User: A loop lysine on bacterial peptide deformylase meets a 92-residue minibinder with both its backbone and its side chain.

The target: MKLPLVFYPNPKLSEASVKVDDISGVQKLCSDMIDTMEHEKGIGISAVQVGKSVRCAIISKDADESLEDHLIIINPKIFSASKEMVEEEEGCLSIPEVFGMVNRHKKIKVRYTDSSGQEQKLKATNLFARVLQHEIDHMDGVLIIDRVSEITKGKLDV

The starting binder: GLEALRERYREFGRSSVALLDAALREGNRELAERVNDMMDRFRAYLAILQAYRENPGRREALRRELAAYVRRHFPGEDADALIAQGLEYAER

Co-folded model of the target and the binder:
């Protein structure tokens, strides 16, 4: 089921998401997040963007050639990152029509819990690394507008 | 008030993210692990508070769970203050 998006400047987007302790309890949420991401044509989505402040995100299979299906990430932790940074333009489903240049680590290593409750490690590079860092930021109440060096399209009028 | 408590929790979160960012940039895996562990404990603490807020019929049990968690995982902190502050935040 497609869920309503939460939009900037809603303060929920700046709150830290809580740890998921019941993995089976978030399965429907993850399924609905996949549907929402696909409908909105996003490459990633975090649970806080659909109003659930829990540490769960979906990474689109389109983020990396190695992904056979959308990736469900629960309670992720970045534990290693390349010194090399890449600055690229990012947008956010929760900040429509606004884009900006964001500096991200080119490569990262992440530990996470999968949808079956199993602990996993992954290595990500380029777009995959960028999307993961973007979605993990959401879990910590960090938006691209908190990191941009330059807004390249749109404006944050208040 | 509630807004002041929300701001304190946001500030802790942002400070923790900044420390993790620095550890990752320096390649300091030991520090990154310590910060990740600290953040994970805070997120679990917040999860108990969220459950407390959402389950009025379980509040006594969840208050005990919160107290046990804080005493086990935040040694060297003012546990009574963390418990009281957390319950105030969860109650609005």
């Amino acid at each position: 089921m497609k869920l309503p998006l939460v939009f900037y400047p809603n303060p929920k987007l700046s709150e830290a998401s809580v740890k998921v302790d019941d993995i089976s309890g978030v399965q429907k949420l993850c399924s609905d997040m996949i549907d929402t991401m696909e409908h909105e044509k996003g490459i990633g989505i975090s649970a806080v963007q659909v109003g659930k402040s829990v540490r769960c995100a979906i990474i689109s299979k389109d983020a990396d050639e190695s992904l056979e299906d959308h990736l469900i990430i629960i309670n992720p932790k970045i534990f290693s990152a390349s010194k090399e940074m890449v600055e690229e333009e990012e947008g956010c489903l929760s900040i429509p029509e606004v884009f900006g240049m964001v500096n991200r680590h080119k490569k990262i290593k992440v530990r996470y819990t999968d949808s079956s409750g199993q602990e996993q490690k992954l290595k990500a590079t380029n777009l995959f690394a960028r999307v993961l860092q973007h979605e993990i930021d959401h879990m910590d109440g960090v938006l691209i507008i908190d990191r941009v060096s330059e807004i390249t399209k749109g404006k944050l009028d208040v | 008030g509630l807004e002041a408590l929300r701001e304190r929790y946001r500030e802790f979160g942002r400070s923790s993210v900044a420390l993790l960012d620095a550890a990752l940039r320096e390649g300091n895996r030991e520090l990154a692990e310590r910060v990740n562990d600290m953040m994970d404990r805070f997120r679990a603490y917040l999860a108990i508070l969220q459950a407390y807020r959402e389950n009025p019929g379980r509040r006594e049990a969840l208050r005990r769970e919160l107290a046990a968690y804080v005493r086990r995982h935040f040694p060297g902190e003012d546990a009574d203050a963390l418990i009281a502050q957390g319950l105030e935040y969860a109650e609005r």

What surrounds that lysine?

Reply: Target Lys19 shares the site with Val18, Asp140 and the strand from Lys77 to Ala81, all facing the binder's first two helices. Every structure and binding outcome here is computed rather than measured.

User: What does N36S/R43E do?

Reply: Binder Asn36 touches target Lys77 and hydrogen-bonds to the Ile78 backbone, while binder Arg43 lies against target Lys19 and Arg55 and pairs with Asp140. The mutant is predicted to weaken binding greatly. No reliable pose emerges, perhaps because glutamate repels Asp140.

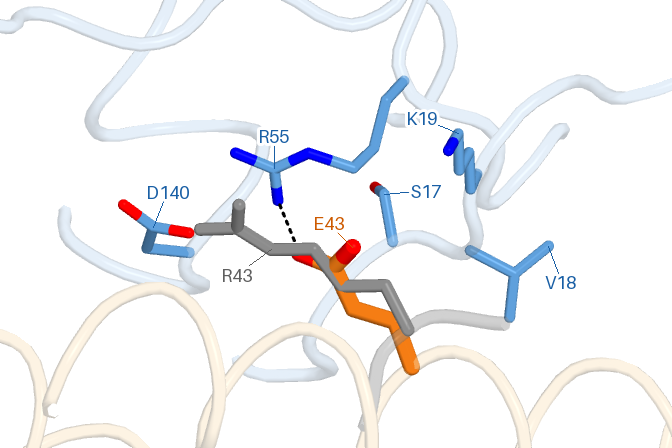
R43E, old side chain gray and new orange, with target Lys19, Arg55 and Asp140 in blue. These views use one predicted model apiece and draw its polar contacts as dashes; the text counts only contacts that most of the models share.

User: And R6Y/V17G?

Reply: Binder Arg6 has no lasting contact, and Val17 rests on target Asp140. This is a large predicted loss. The binder shifts, Tyr6 reaches target Pro11 and Glu15, and Gly17 holds nothing. Glycine may both remove packing and loosen the helix.

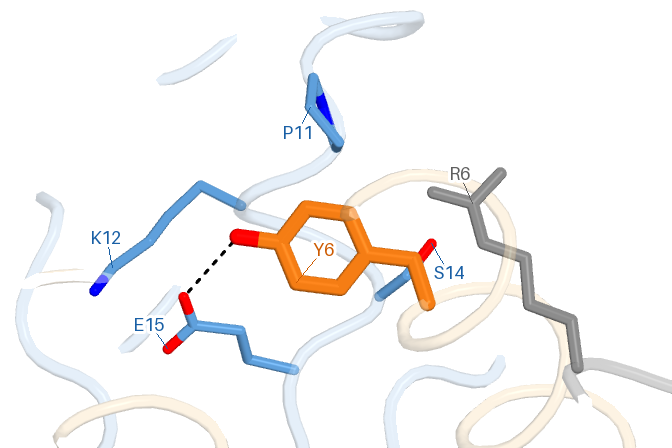
R6Y near target Pro11 and Glu15, with the old binder overlaid on the mutant's pose.

User: What about R6V/R43L?

Reply: Of these binder arginines, only Arg43 engages the target, notably at Asp140. The pair is computed to be strongly unfavorable. Placement becomes uncertain, possibly because leucine cannot hydrogen-bond to the aspartate.

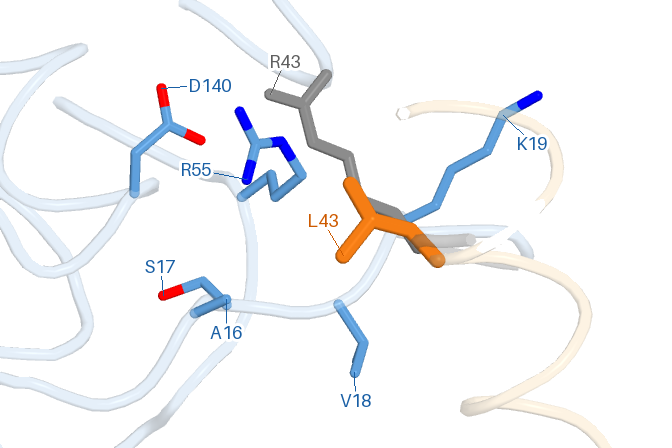
R43L among target Lys19, Arg55 and Asp140.

User: How does L24K/R43N fare?

Reply: Besides Arg43, this replaces binder Leu24, which sits against target Ile78, Ser80 and Ala81. It is predicted to destabilize the complex severely. The binder docks differently, with Lys24 free and Asn43 bonding to the backbone of target Leu5 and Phe7. Lysine probably suits the leucine's patch poorly.

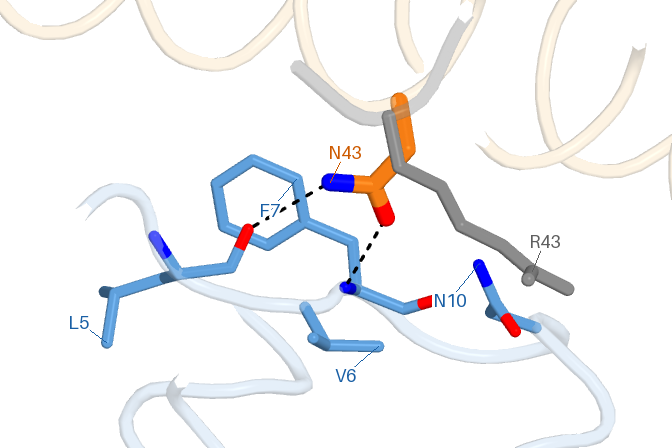
R43N by target Leu5, Val6 and Phe7, with the old binder overlaid on the mutant's pose.

User: And L24H/R43Q?

Reply: The same contacts with the target strand and Asp140 are at stake. Binding is predicted to weaken sharply, with no dependable pose. Glutamine may not reach Asp140, though histidine could also be responsible.

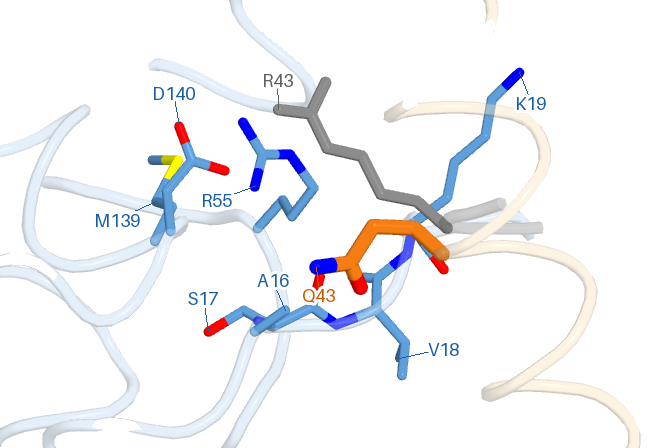
R43Q on the earlier pose, near target Lys19, Arg55 and Asp140.

User: What happens with L24P/R29M?

Reply: Binder Leu24 covers the target strand, and binder Arg29 lies near the target's similarly charged Lys109. The predicted loss is large. The binder finds no clear position, and proline likely distorts its first helix.

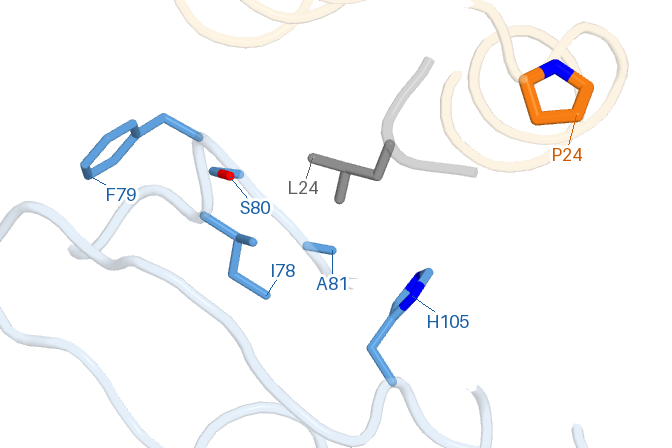
L24P on the earlier pose, facing target Ile78, Ser80 and Ala81.

User: And N36R/I48F?

Reply: Binder Asn36 bonds to the target's Ile78 backbone, while binder Ile48 has no regular partner. The mutant is computed to be highly unfavorable and lacks a trustworthy pose. Arginine may be too long to reproduce that bond.

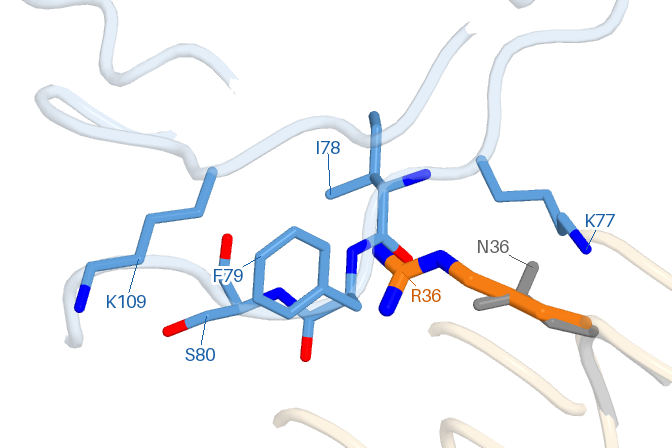
N36R on the earlier pose, beside target Lys77 and Ile78.

User: What about N36E/L46F?

Reply: Along with Asn36, this changes binder Leu46, which touches target Val18. It is predicted to destabilize the complex. In a shifted pose, Phe46 is disengaged, and Glu36 keeps target Lys77 but loses the Ile78 bond, perhaps because glutamate lacks the amide's hydrogen-bond donor.

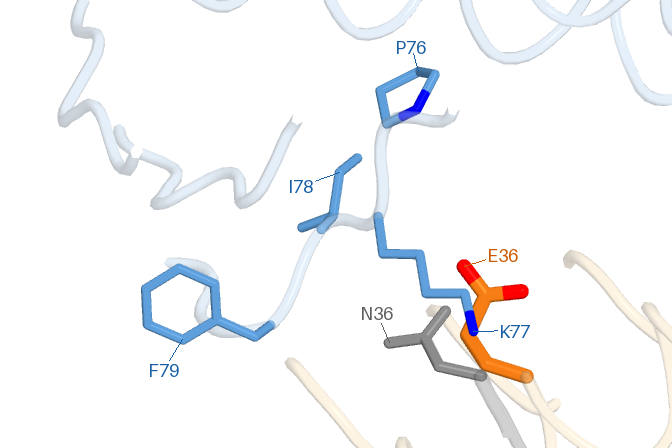
N36E with target Lys77, Ile78 and Phe79.

User: And R10V/Q50V?

Reply: Binder Arg10 grazes target Pro11 and Ser14, and binder Gln50 leans on target Val18. Predicted binding is essentially unchanged. The valines only brush Ser14 and Val18, suggesting peripheral positions. The starting binder remains the best design so far.

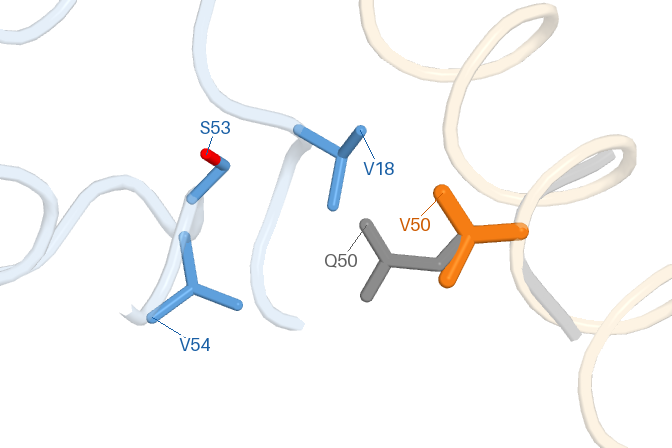
Q50V near target Val18, Ser53 and Val54.

User: What does D40Q/Q50M do?

Reply: Binder Asp40 forms a salt bridge with target Lys19, and binder Gln50 meets target Val18. The mutations are predicted to weaken binding substantially, leaving the pose unresolved. Losing the negative charge is the likelier cause, since position 50 tolerates valine.

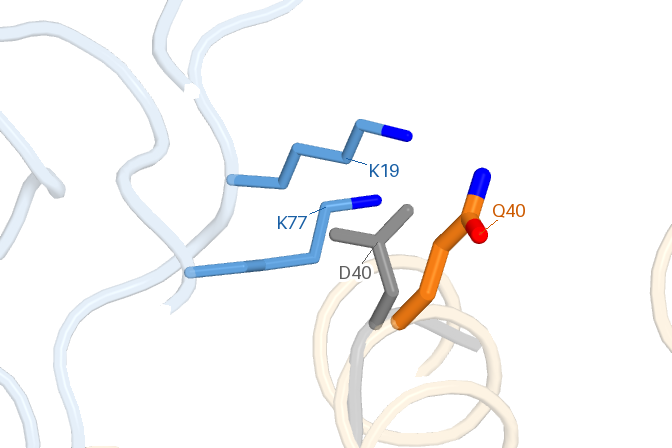
D40Q on the earlier pose, with target Lys19 and Lys77.

User: And R29D/D40W?

Reply: Binder Arg29 neighbors target Lys109, and binder Asp40 pairs with target Lys19. The result is computed to be very unfavorable. The binder relocates, with Asp29 unengaged and Trp40 on target Pro11 and Ser14. Again, the salt bridge appears to help set the pose.

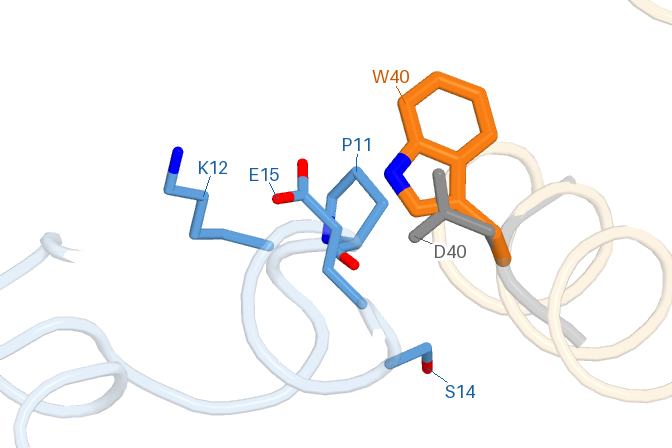
D40W by target Pro11 and Ser14, with the old binder overlaid on the mutant's pose.

User: How about R29E/N36E?

Reply: This replaces the binder's arginine near target Lys109 and its asparagine bonded to target Ile78. It is a predicted loss. Binder Glu29 hydrogen-bonds to target Ser80, but Glu36 retains only target Lys77, and binder Leu46 leaves target Val18. The missing backbone bond may outweigh the new contact.

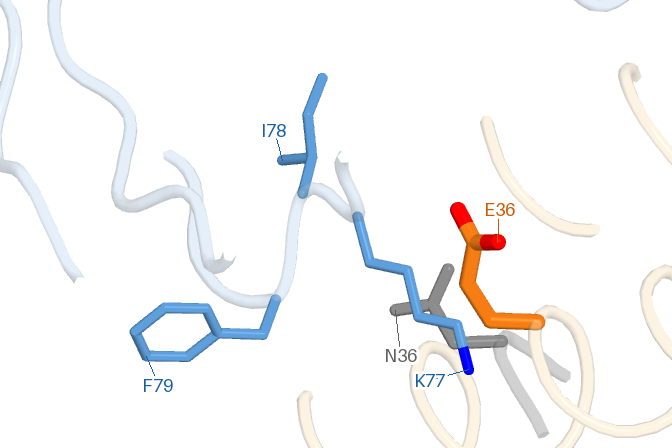
N36E against target Lys77, Ile78 and Phe79.

User: And R10L/N36R?

Reply: Binder Arg10 skims target Pro11 and Ser14, while binder Asn36 holds the strand. The pair is predicted to destabilize the complex greatly. In another pose, Leu10 brushes target Tyr8 and Pro9, and binder Arg36 bonds to the backbone of target Ile145 and Val148. Arginine again seems a poor fit at the strand.

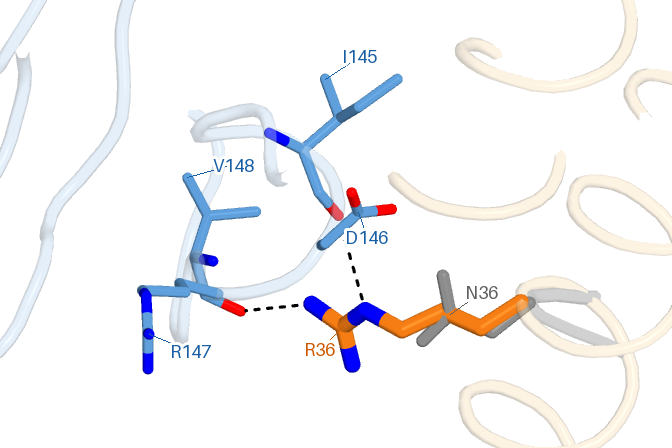
N36R by target Ile145, Asp146 and Val148, with the old binder overlaid on the mutant's pose.

User: What about G13S/A47G?

Reply: Binder Gly13 has no persistent contact, and Ala47 touches target Val18. This is a predicted gain, and the mutant becomes the best design so far. Binder Ser13 hydrogen-bonds to the target's Asp140 backbone. That may compensate for Gly47 only grazing Val18 and for binder Glu33 losing its salt bridge with target Arg111.

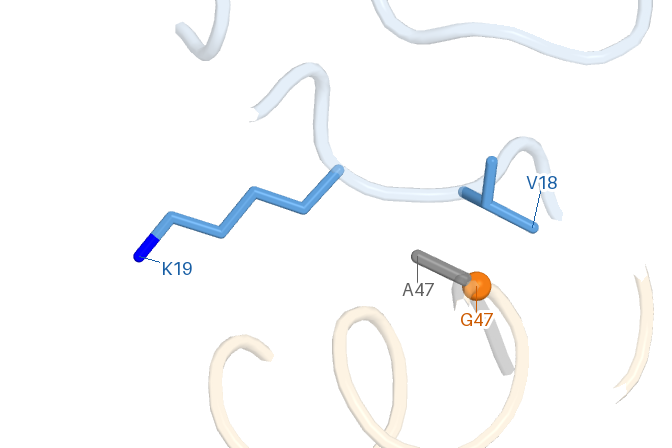
A47G beside target Val18 and Lys19.

User: On that design, what does S13P/Q50R do?

Reply: Binder Ser13 bonds to target Asp140, and binder Gln50 rests on target Val18. The mutant is computed to be unfavorable and is not kept. Pro13 lies against target Ala16 and Asp140, and binder Arg50 bonds to the target's Ser53 backbone. Proline gives up serine's hydrogen bond and may strain the helix.

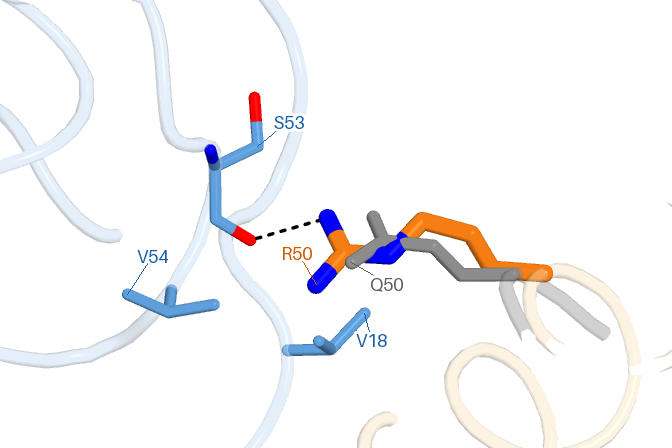
Q50R near target Val18, Ser53 and Val54.

User: And R43Y/Q50A?

Reply: Binder Arg43 pairs with target Asp140 and lies against Lys19 and the positive Arg55, while binder Gln50 touches target Val18. The mutations are predicted to strengthen binding and are kept. Tyr43 retains the packing, hydrogen-bonds to Asp140 and makes a backbone-to-backbone bond with Lys19. Binder Ala50 sits free, and Glu33 regains target Arg111. Tyrosine plausibly reaches the aspartate without repelling Arg55, though neither mutation is tested alone.

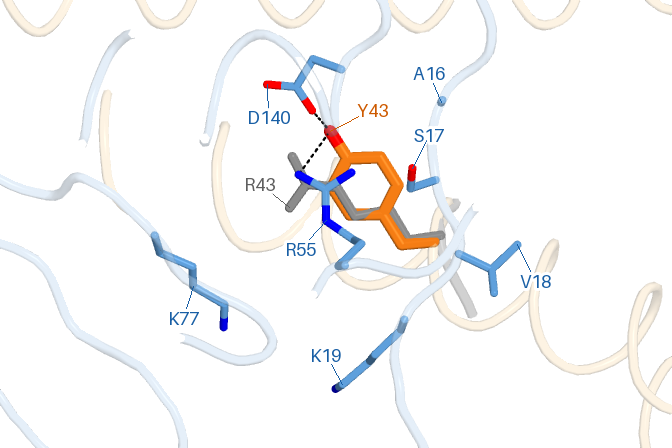
R43Y among target Lys19, Arg55 and Asp140.

User: Which design is best overall?

Reply: The one carrying G13S/R43Y/A47G/Q50A, whose interface is confidently predicted: GLEALRERYREFSRSSVALLDAALREGNRELAERVNDMMDRFYAYLGILAAYRENPGRREALRRELAAYVRRHFPGEDADALIAQGLEYAER

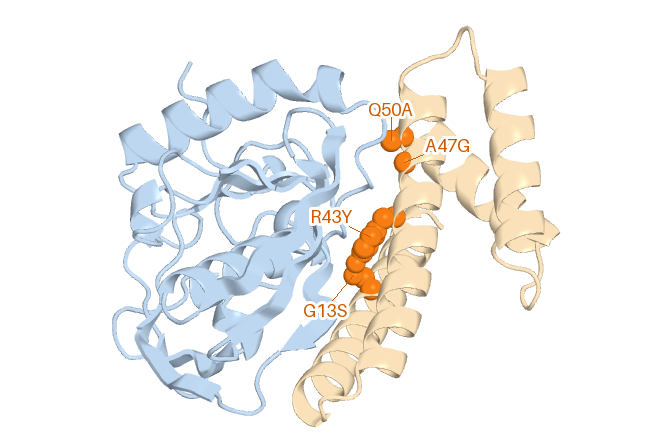
The final complex, target pale blue and binder pale orange, with side chains that differ from the start as orange spheres.

User: What does this target want from a binder?

Reply: Mutations come in pairs here, so individual roles are inferred. Along the target strand, the predictions favor a hydrophobic binder Leu24 and a short amide at Asn36. They favor an acidic binder Asp40 for target Lys19 and Lys77. Around target Asp140, they favor binder Val17 for packing, a long, preferably neutral hydrogen-bond donor such as Tyr43, and perhaps a small polar Ser13.

Binder Arg14, Asp21 and Glu33 add salt bridges to target Asp146, Arg147 and Arg111, respectively, and binder Leu46 covers target Val18. Binder positions 47 and 50 can be small. The predictions argue against proline in the first helix, charge at 36, removing the acid at 40, and acidic, aliphatic or shorter amide side chains at 43.